# A minibinder for a Luteimonas GNAT family N-acetyltransferase

The target, a GNAT family N-acetyltransferase from Luteimonas: MAMPLQTRSLRLRPLAESDETFYCRLYSDAAVLTRVGPPLTQEAAQGAFKRVLRQVAATPPRSHYWMLYAGVADAPLGLMALVPDRDDPTSAEVGVLLLPDAQGQGYATEAIAALADSVFAVPGLQRLWTRHASGHGAAVGLMRRLGFVAGPGASDAGAQSRWQLLRGDWSATRS

The starting design, a 63-residue minibinder: KQDFGKEGFPILQDLKLFIQESKEDGDSYEESKAKAKKWLDDNGIDPDAFFEYYPDDLEKELN

Folding the sequences together gives this model.
């Protein structure tokens, strides 16, 4: 079960069944998915949400999702996902998806830092990782600010950049 | 042109869960792959491009 997190600017609440409308809004917002393709239909987004709910509600949970809120605001501004690797229970991929108006304000950096603090404070995960298309400068800046280093497993001869954050490195920087 | 960088992560994760459901329903490798490609196509996402961009993730999930 994902734990609630709080940062200077954010409250992160575990995704719940009541979040379907916002989740579907994220997937159907053309500005959110512009680089992937057209917005998903409502039906496709609802199916995706049901699958996510099954993952987070499993015993033990198979994935962890958080709704992100700025300060005391009642409307969420995005979500963060932590998805354990299939073949390595000590490794997990992290992703953040923000509404367009929430982008570029450091929220993804803040959310990922809080996640790293939480997951590296207890036994379990040794590695967080993420990826983006090669040459995506804003993503590179975020990774470097958080202390991610180049990760193994780049695919398609460098079409993607992969970054990793190791427990030992993170713990040393936070002391 | 389709860029599956950070924006592709949510689509990839849902497609992996869709494949898991297909396999739990007893679908073969070929059936699950065909259903995954149809799902992408129905949502306006080029299936061949998506599979080429995430080949290891999708093959691992299908097997």
């Amino acid at each position: 079960m994902a734990m609630p997190l709080q940062t200077r600017s954010l409250r992160l609440r575990p995704l719940a069944e009541s979040d379907e409308t916002f989740y579907c809004r994220l997937y159907s917002d053309a500005a959110v998915l512009t680089r992937v393709g057209p917005p998903l239909t409502q039906e496709a987004a609802q199916g995706a949400f049901k699958r996510v709910l099954r993952q987070v509600a499993a015993t033990p949970p198979r994935s962890h999702y958080w709704m992100l809120y700025a300060g005391v605001a009642d409307a969420p501004l995005g979500l963060m996902a932590l998805v354990p690797d299939r073949d390595d229970p000590t490794s997990a991929e992290v992703g953040v998806l923000l509404l367009p108006d929430a982008q570029g304000q450091g929220y993804a950096t803040e959310a990922i830092a809080a996640l790293a603090d939480s997951v590296f404070a207890v036994p379990g995960l040794q590695r967080l990782w993420t990826r983006h298309a090669s040459g995506h400068g804003a993503a590179v800046g975020l990774m470097r600010r958080l202390g991610f280093v180049a990760g193994p497993g780049a695919s398609d001869a460098g079409a993607q950049s992969r970054w990793q954050l190791l427990r030992g490195d993170w713990s040393a920087t936070r002391s | 042109k389709q860029d599956f960088g950070k924006e592709g992560f949510p689509i990839l994760q849902d497609l992996k869960l869709f494949i898991q459901e297909s396999k739990e329903d007893g679908d073969s490798y070929e059936e699950s792959k065909a259903k995954a490609k149809k799902w992408l196509d129905d949502n306006g996402i080029d299936p061949d491009a998506f599979f080429e961009y995430y080949p290891d993730d999708l093959e691992k999930e299908l097997n």

The site spanned target strands carrying A81, V83, G95 and L97, the nearby helical residue Y27, a loop from G37 to T41, and a helix presenting R51, R54 and Q55. Charged target residues, including R86, D87, E93 and R131, lined another side. The binder laid helix 1 across the site, with helix 2 near the target loop and helix 4 at the charged rim.

Every structure and binding effect described here came from computation rather than measurement. Each variant was made from the best design so far and compared with it, and mutations always refer to the binder.

## The charged rim and the flanks of helix 1

The first variant, D57E, was predicted to bind far worse. Binder D57 had formed salt bridges with target R131 and R162 while lying near the like charge of target E93. Glutamate keeps the charge but reaches farther, which may have upset that balance. The variant had no reliable modelled pose, so its contacts could not confirm this.

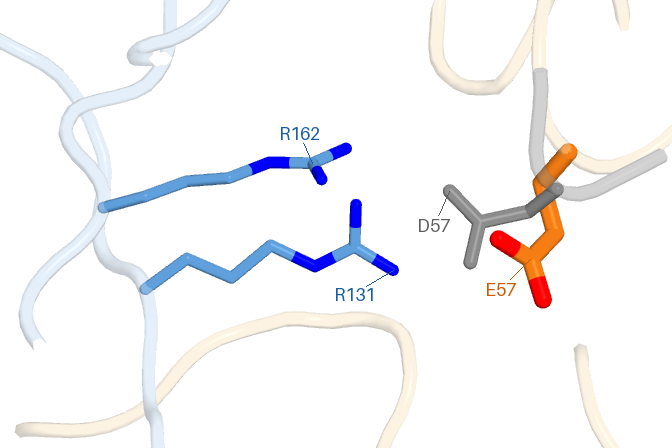
D57E beside target R131 and R162, with the old side chain in gray, the new one in orange and target residues in blue. Throughout, dashed lines are the polar contacts of just the one model drawn; a bond that most other predictions lack is treated as absent in the text.

K6L, F9K, L17V and Y54G together were expected to reduce affinity. Binder K6 had only grazed the target, but F9 had rested on target E93 and G95, L17 on target R51, V52 and Q55, and Y54 on target R131 and Q160. Two rings and part of an aliphatic contact were removed at once. No dependable pose emerged, and no single mutation could be blamed.

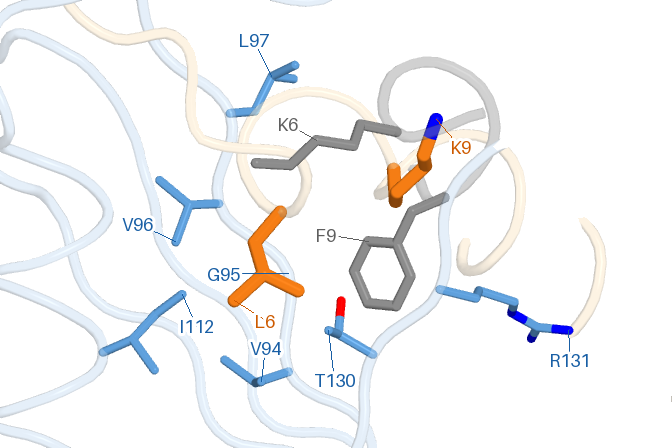
K6L and F9K, laid onto the earlier design's pose, near target V94, G95, V96, L97 and R131.

With F18Y, K23M, K60P and E61Q, predicted binding was much weaker. Binder F18 had leaned on target R51, K23 had no lasting contact, and K60 and E61 had paired with target D87 and R86, respectively. Losing both charges and putting proline into helix 4 were plausible costs, though the variant could not be placed with confidence.

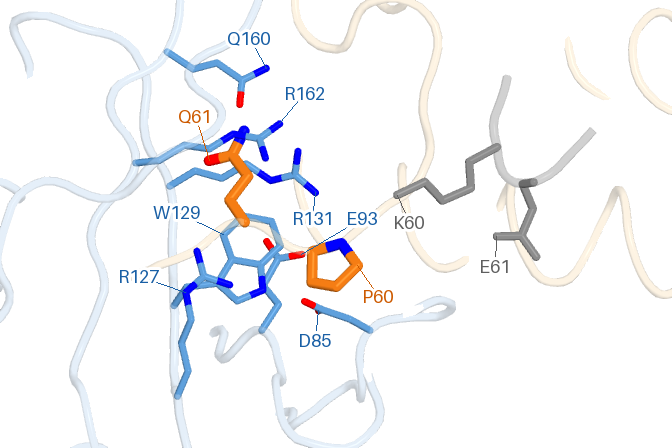
E61Q and K60P, laid onto the earlier design's pose, near target D85, E93, R131 and R162.

E21I was predicted to be strongly deleterious. Binder E21 had lain against target R51 and formed salt bridges with both R51 and R54. The new pose was uncertain, but isoleucine cannot pair with arginine, so this patch probably needed the negative charge.

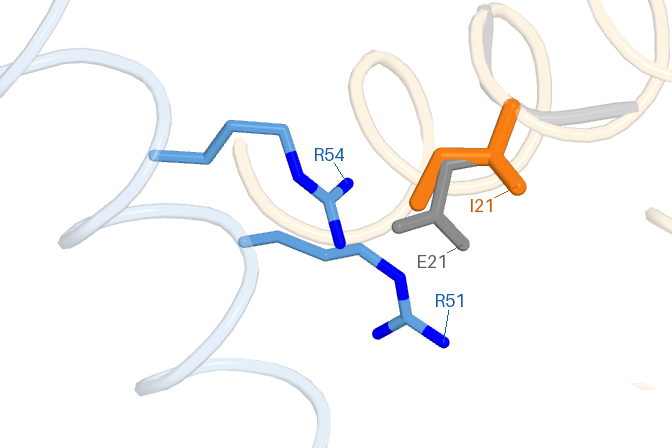
E21I, laid onto the earlier design's pose, beside target R51 and R54.

Combining F4Y with E24L was expected to hurt considerably. Binder F4 had touched target V36, and E24 had only brushed target R62. These modest contacts did not explain so large a change, and there was no trustworthy pose to inspect.

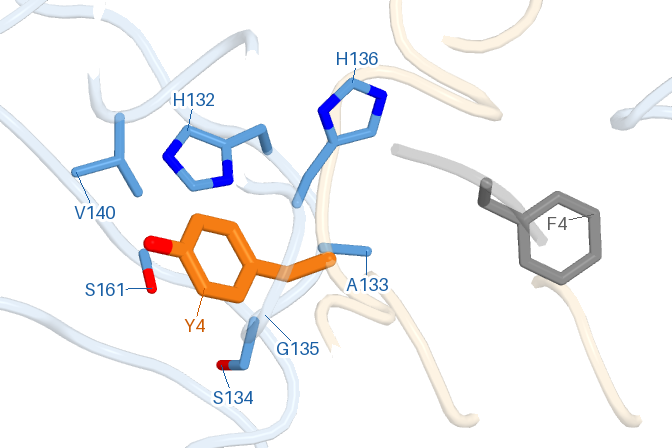
F4Y, laid onto the earlier design's pose, near target H132, A133, S134 and H136.

## Helix 1 and the face of the strands

E7Y with P10F was predicted to bind far better. Binder P10 had contacted target Y27 and L97, with a backbone hydrogen bond to Y27. Phenylalanine gave up that bond but kept both neighbors and also reached target Y65, L79, M80, A81, G95 and V96, apparently filling a hydrophobic pocket that proline had left mostly empty. Binder E7 had lain on target R35, whereas Y7 settled against target Y27, L33, V36, G37 and P38 and hydrogen-bonded to the P38 backbone.

Elsewhere, binder D3 lost its backbone bond to target R35 and met A133, binder F9 reached target V94, and binder W39 met target L40. The pair shared the credit, and both mutations were carried forward.

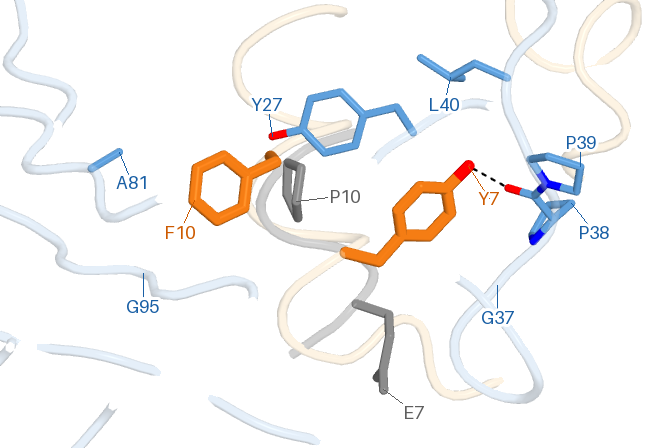
P10F and E7Y among target Y27, G37, P38, L40, A81 and G95.

D14A was expected to enhance affinity. Binder D14 had sat against target A48, and its initial salt bridge with target R51 was no longer evident. Alanine hardly reached A48, while the contacts of binder Y7 with target Y27 and binder K60 with target R86 fell away. Added packing therefore could not explain the gain. Removing a poorly paired carboxylate from the interface may have helped, as may alanine's preference for helices. The mutation was kept.

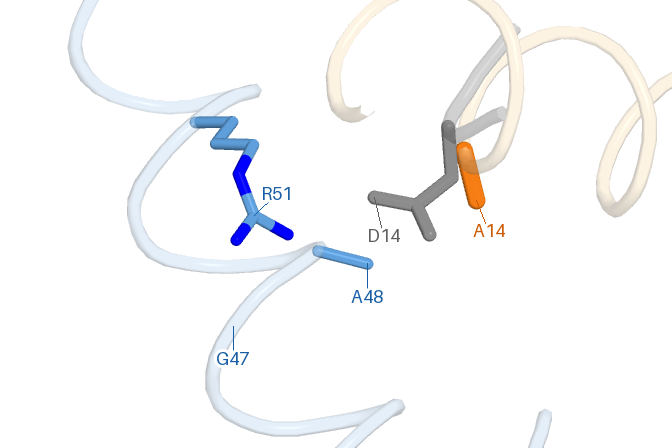
D14A facing target G47, A48 and R51.

## Helices 1 and 2, from the target loop to the strands

N43M was predicted to bind worse. Binder N43 had rested on target L40 and hydrogen-bonded to both the backbone and side chain of target T41. Methionine touched L40 and A44 but made neither bond. Binder W39 also lost its hold on those same two target residues, although binder F4 picked up target V36. A short polar side chain seemed to suit this loop better than a longer hydrophobic one.

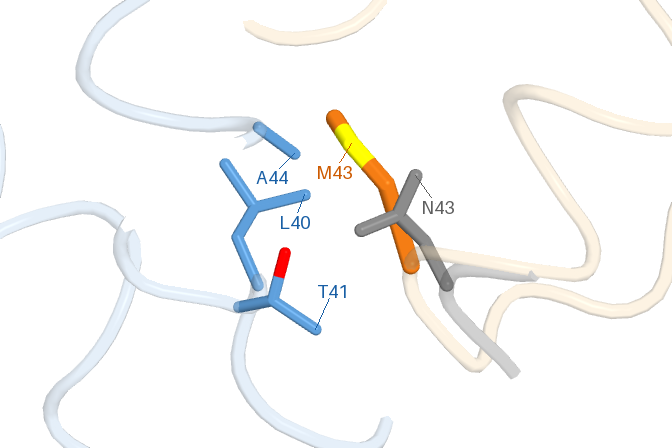
N43M beside target L40, T41 and A44.

F9K with D56I was expected to reduce affinity sharply. Binder F9 had covered target A81, E93, V94 and G95, while D56 had no persistent contact. Putting a charge on that largely nonpolar strand surface was the likelier cause, even with E93 nearby. However, the mutations were not separated and the pose was unresolved.

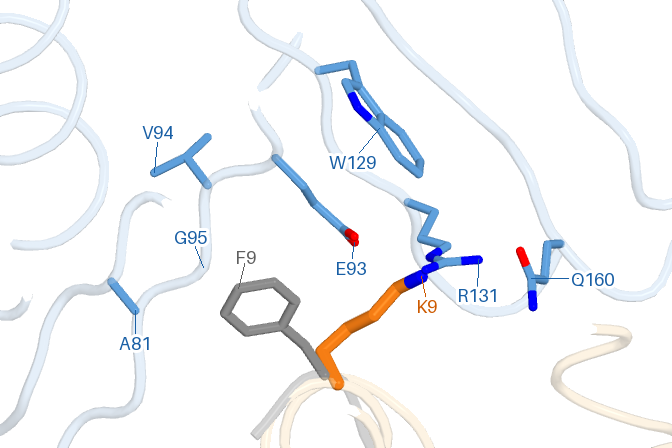
F9K, laid onto the earlier design's pose, over target A81, E93, V94 and G95.

For L17Y plus N43W, predicted binding was weaker. Binder Y17 retained leucine's contacts with target R51, V52 and Q55 and added hydrogen bonds to target S63 and Y65. Binder W43 reached target Y27 and L40 but lost the bonds to T41, and binder W39 again left target L40 and A44. The resemblance to N43M suggested that position 43 was responsible, leaving the value of Y17 itself unknown.

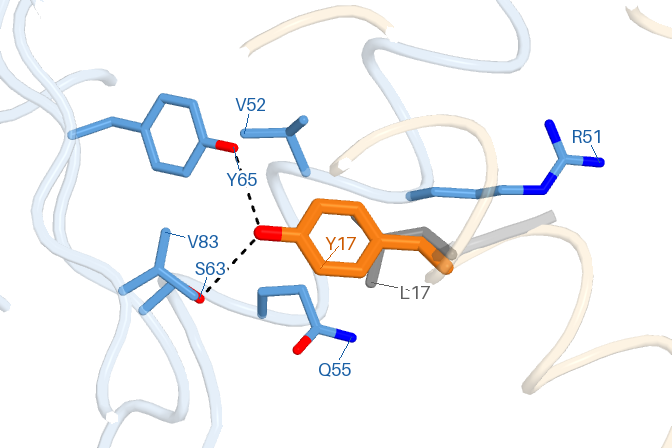
L17Y among target R51, V52, Q55, S63 and Y65.

F10I was predicted to be highly deleterious. Isoleucine kept target Y27 and L97 and restored the backbone hydrogen bond to Y27, much like the original proline. It no longer reached target Y65, L79, A81, G95 or V96. This single mutation showed the importance of binder F10 in the model: hydrophobicity alone was evidently not enough without the reach of the ring.

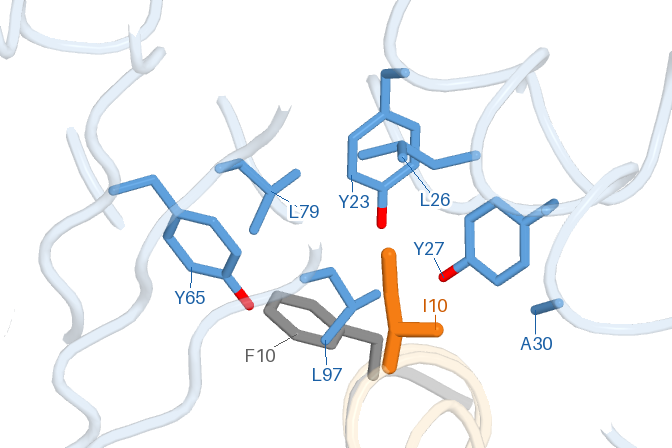
F10I near target Y23, Y27, Y65, L79 and L97.

I11A together with E24D was expected to hurt. Binder residue 11 only skimmed target Y27 before and after. Binder E24 had by now formed a salt bridge with target R54, which the shorter aspartate did not maintain. That loss may have outweighed a new backbone hydrogen bond from binder F10 to target Y27, although a cost from trimming I11 could not be excluded.

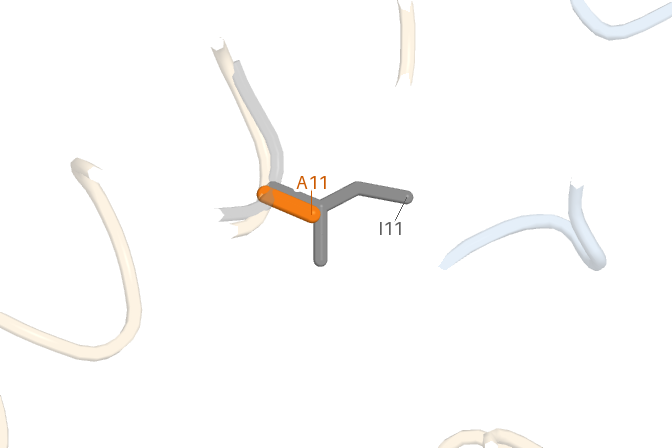
I11A, with no target residue close enough to be drawn.

## The chain ends and the interface margins

F4Y alone was predicted to be neutral. Either ring made only glancing contact with target V36, so the added hydroxyl had little to act on. Phenylalanine stayed for the time being.

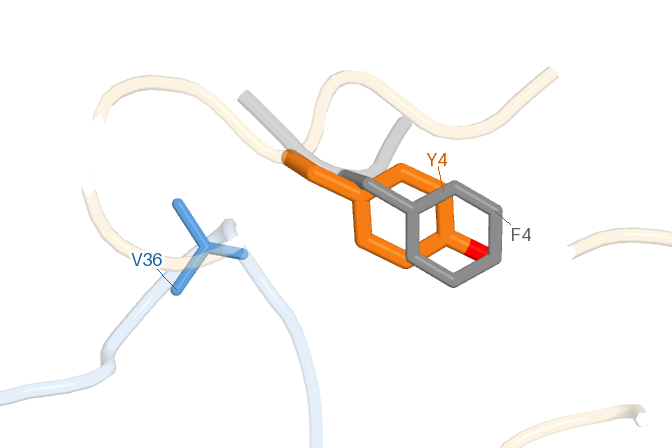
F4Y beside target V36.

N63Q left predicted binding about the same. The binder's terminal asparagine had scarcely touched target R86, and glutamine found no regular partner, as might be expected of a loose chain end. It was not adopted.

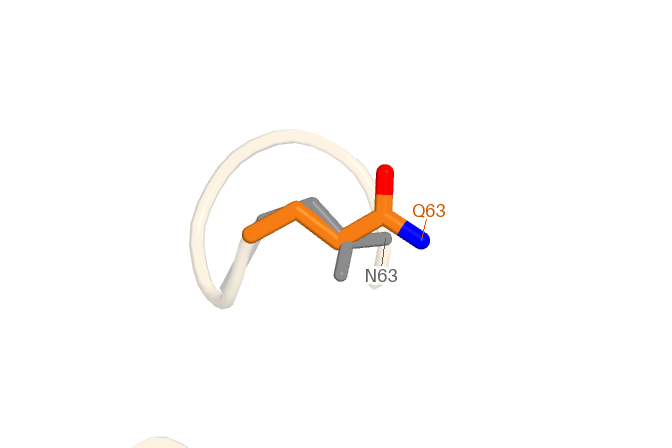
N63Q, with no target residue near enough to be drawn.

The variant carrying K6N, E24N, D56T and D57N was predicted to bind much worse. Binder N6 gained packing and a hydrogen bond to the backbone of target V96, Q2 bonded to the backbone of target V36, and position 56 remained out of contact. Against this, binder residue 24 lost its salt bridge with target R54, and E21 stopped packing on target R51. Binder N57 escaped the like charge of target E93 but exchanged its salt bridge with R131 for a hydrogen bond. Neutralizing acids that faced arginines was a plausible explanation, though no mutation was isolated.

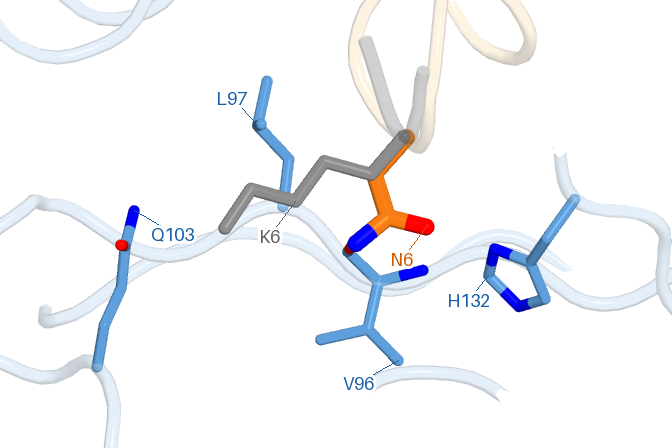
K6N near target V96, L97, Q103 and H132.

F4Y, K6G, Q20R and I45Y together were expected to enhance affinity. Binder Y4 still only brushed target V36, and neither residue at position 6 held a contact. Binder Q20 had grazed target Q55, whereas R20 hydrogen-bonded to it, despite approaching the like charge of target R86. Binder I45 had been at the fringe of target P38 and L40, while Y45 lay on G37 and P38 and hydrogen-bonded to the P38 backbone. Binder F9 also gained target V83, and Y7 lost target L33.

Since F4Y alone had been neutral, the new contacts at positions 20 and 45 were the likeliest contributors, without proof for either. All four mutations were carried forward.

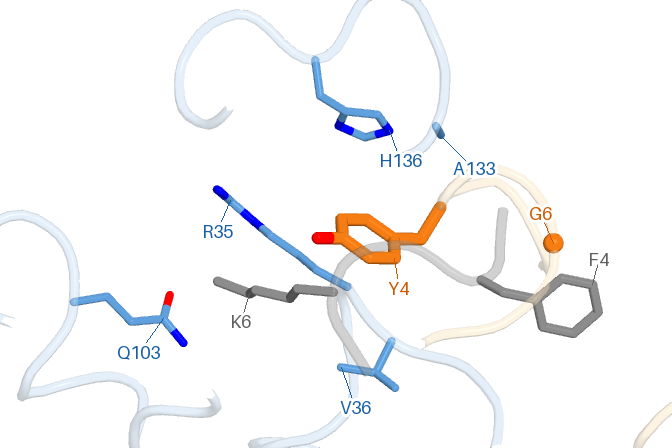
F4Y and K6G near target R35, V36, Q103, A133 and H136.

F9E, F10E, R20H and E61F were predicted to be severely deleterious in combination. Binder F9 and F10 had covered the strand surface and its pocket, R20 had bonded to target Q55, and E61 had paired with target R86. No convincing pose remained. Placing carboxylates on a nonpolar surface beside target E93 was probably costly, though the other mutations may have contributed.

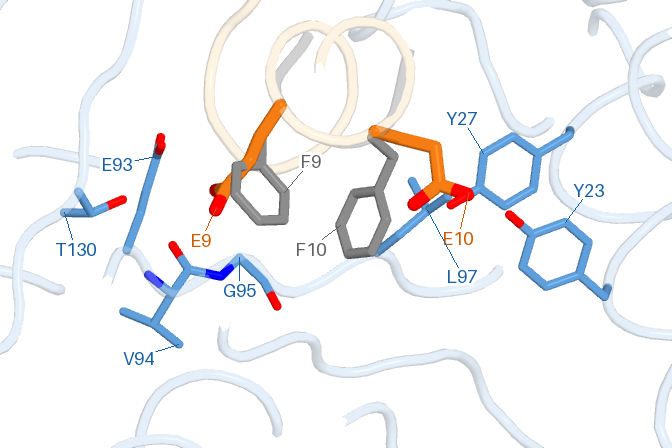
F10E and F9E, laid onto the earlier design's pose, near target Y27, E93, V94, G95 and L97.

With F18A, R20S, N43L and Y54Q, predicted binding was far weaker. Binder A18 largely withdrew from target R51, S20 lost the bond to target Q55, and L43 kept target L40 but not the bonds to T41. Binder Q54 replaced ring packing on target R131 with a hydrogen bond, and binder Y53 lost its backbone bond to target Q160. The losses were spread too widely to assign to one mutation.

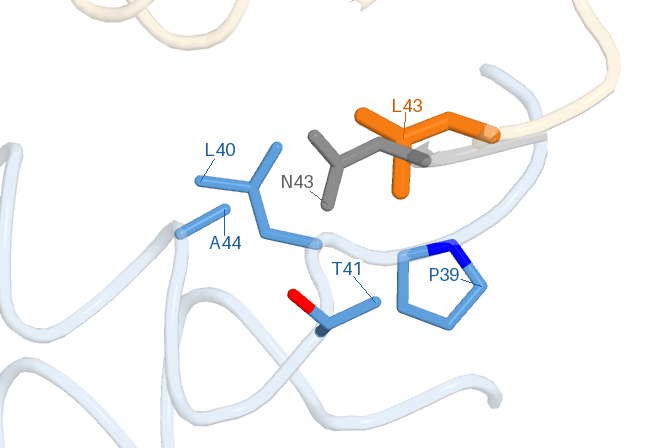
N43L beside target P39, L40, T41 and A44.

## The interface as a whole

The best design overall carried F4Y, K6G, E7Y, P10F, D14A, Q20R and I45Y. It was predicted to bind far better than the start, with a confidently modelled interface.

Its sequence: KQDYGGYGFFILQALKLFIRESKEDGDSYEESKAKAKKWLDDNGYDPDAFFEYYPDDLEKELN

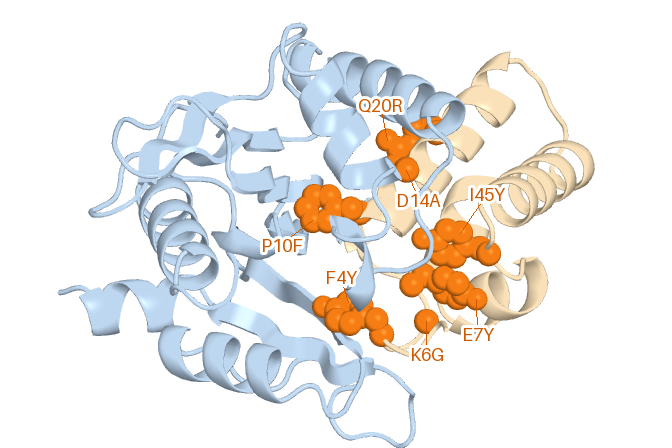
The final complex, with the target in pale blue, the binder in pale orange and the side chains that differ from the start as orange spheres.

The predictions favored an aromatic center on binder helix 1. The clearest case was F10, in the pocket formed by target Y27, Y65, L79, A81 and L97, with F9 alongside on the strands. Binder L17 and F18 packed against the target helix around R51, and alanine was preferred to aspartate at position 14.

At the target loop, the models favored binder N43 for its hydrogen bonds to T41, with binder W39 lying on target L40 and A44. Binder Y45 on target G37 and P38, and R20 at target Q55, had support only as part of a group. Binder Y7 also arrived in a favorable pair but was not among the main final contacts.

Around the edge, the predictions favored keeping binder E21 against target R51 and R54, and aspartate specifically at binder position 57 against target R131. Variants that disturbed binder K60 and E61, paired with target D87 and R86, or binder Y54 on target R131, were also predicted to bind worse, though always with other mutations present. The changes to avoid, by these predictions, were a smaller side chain at position 10, charges at 9 or 10, hydrophobic replacements at 43, and loss of the acids facing the target's arginines.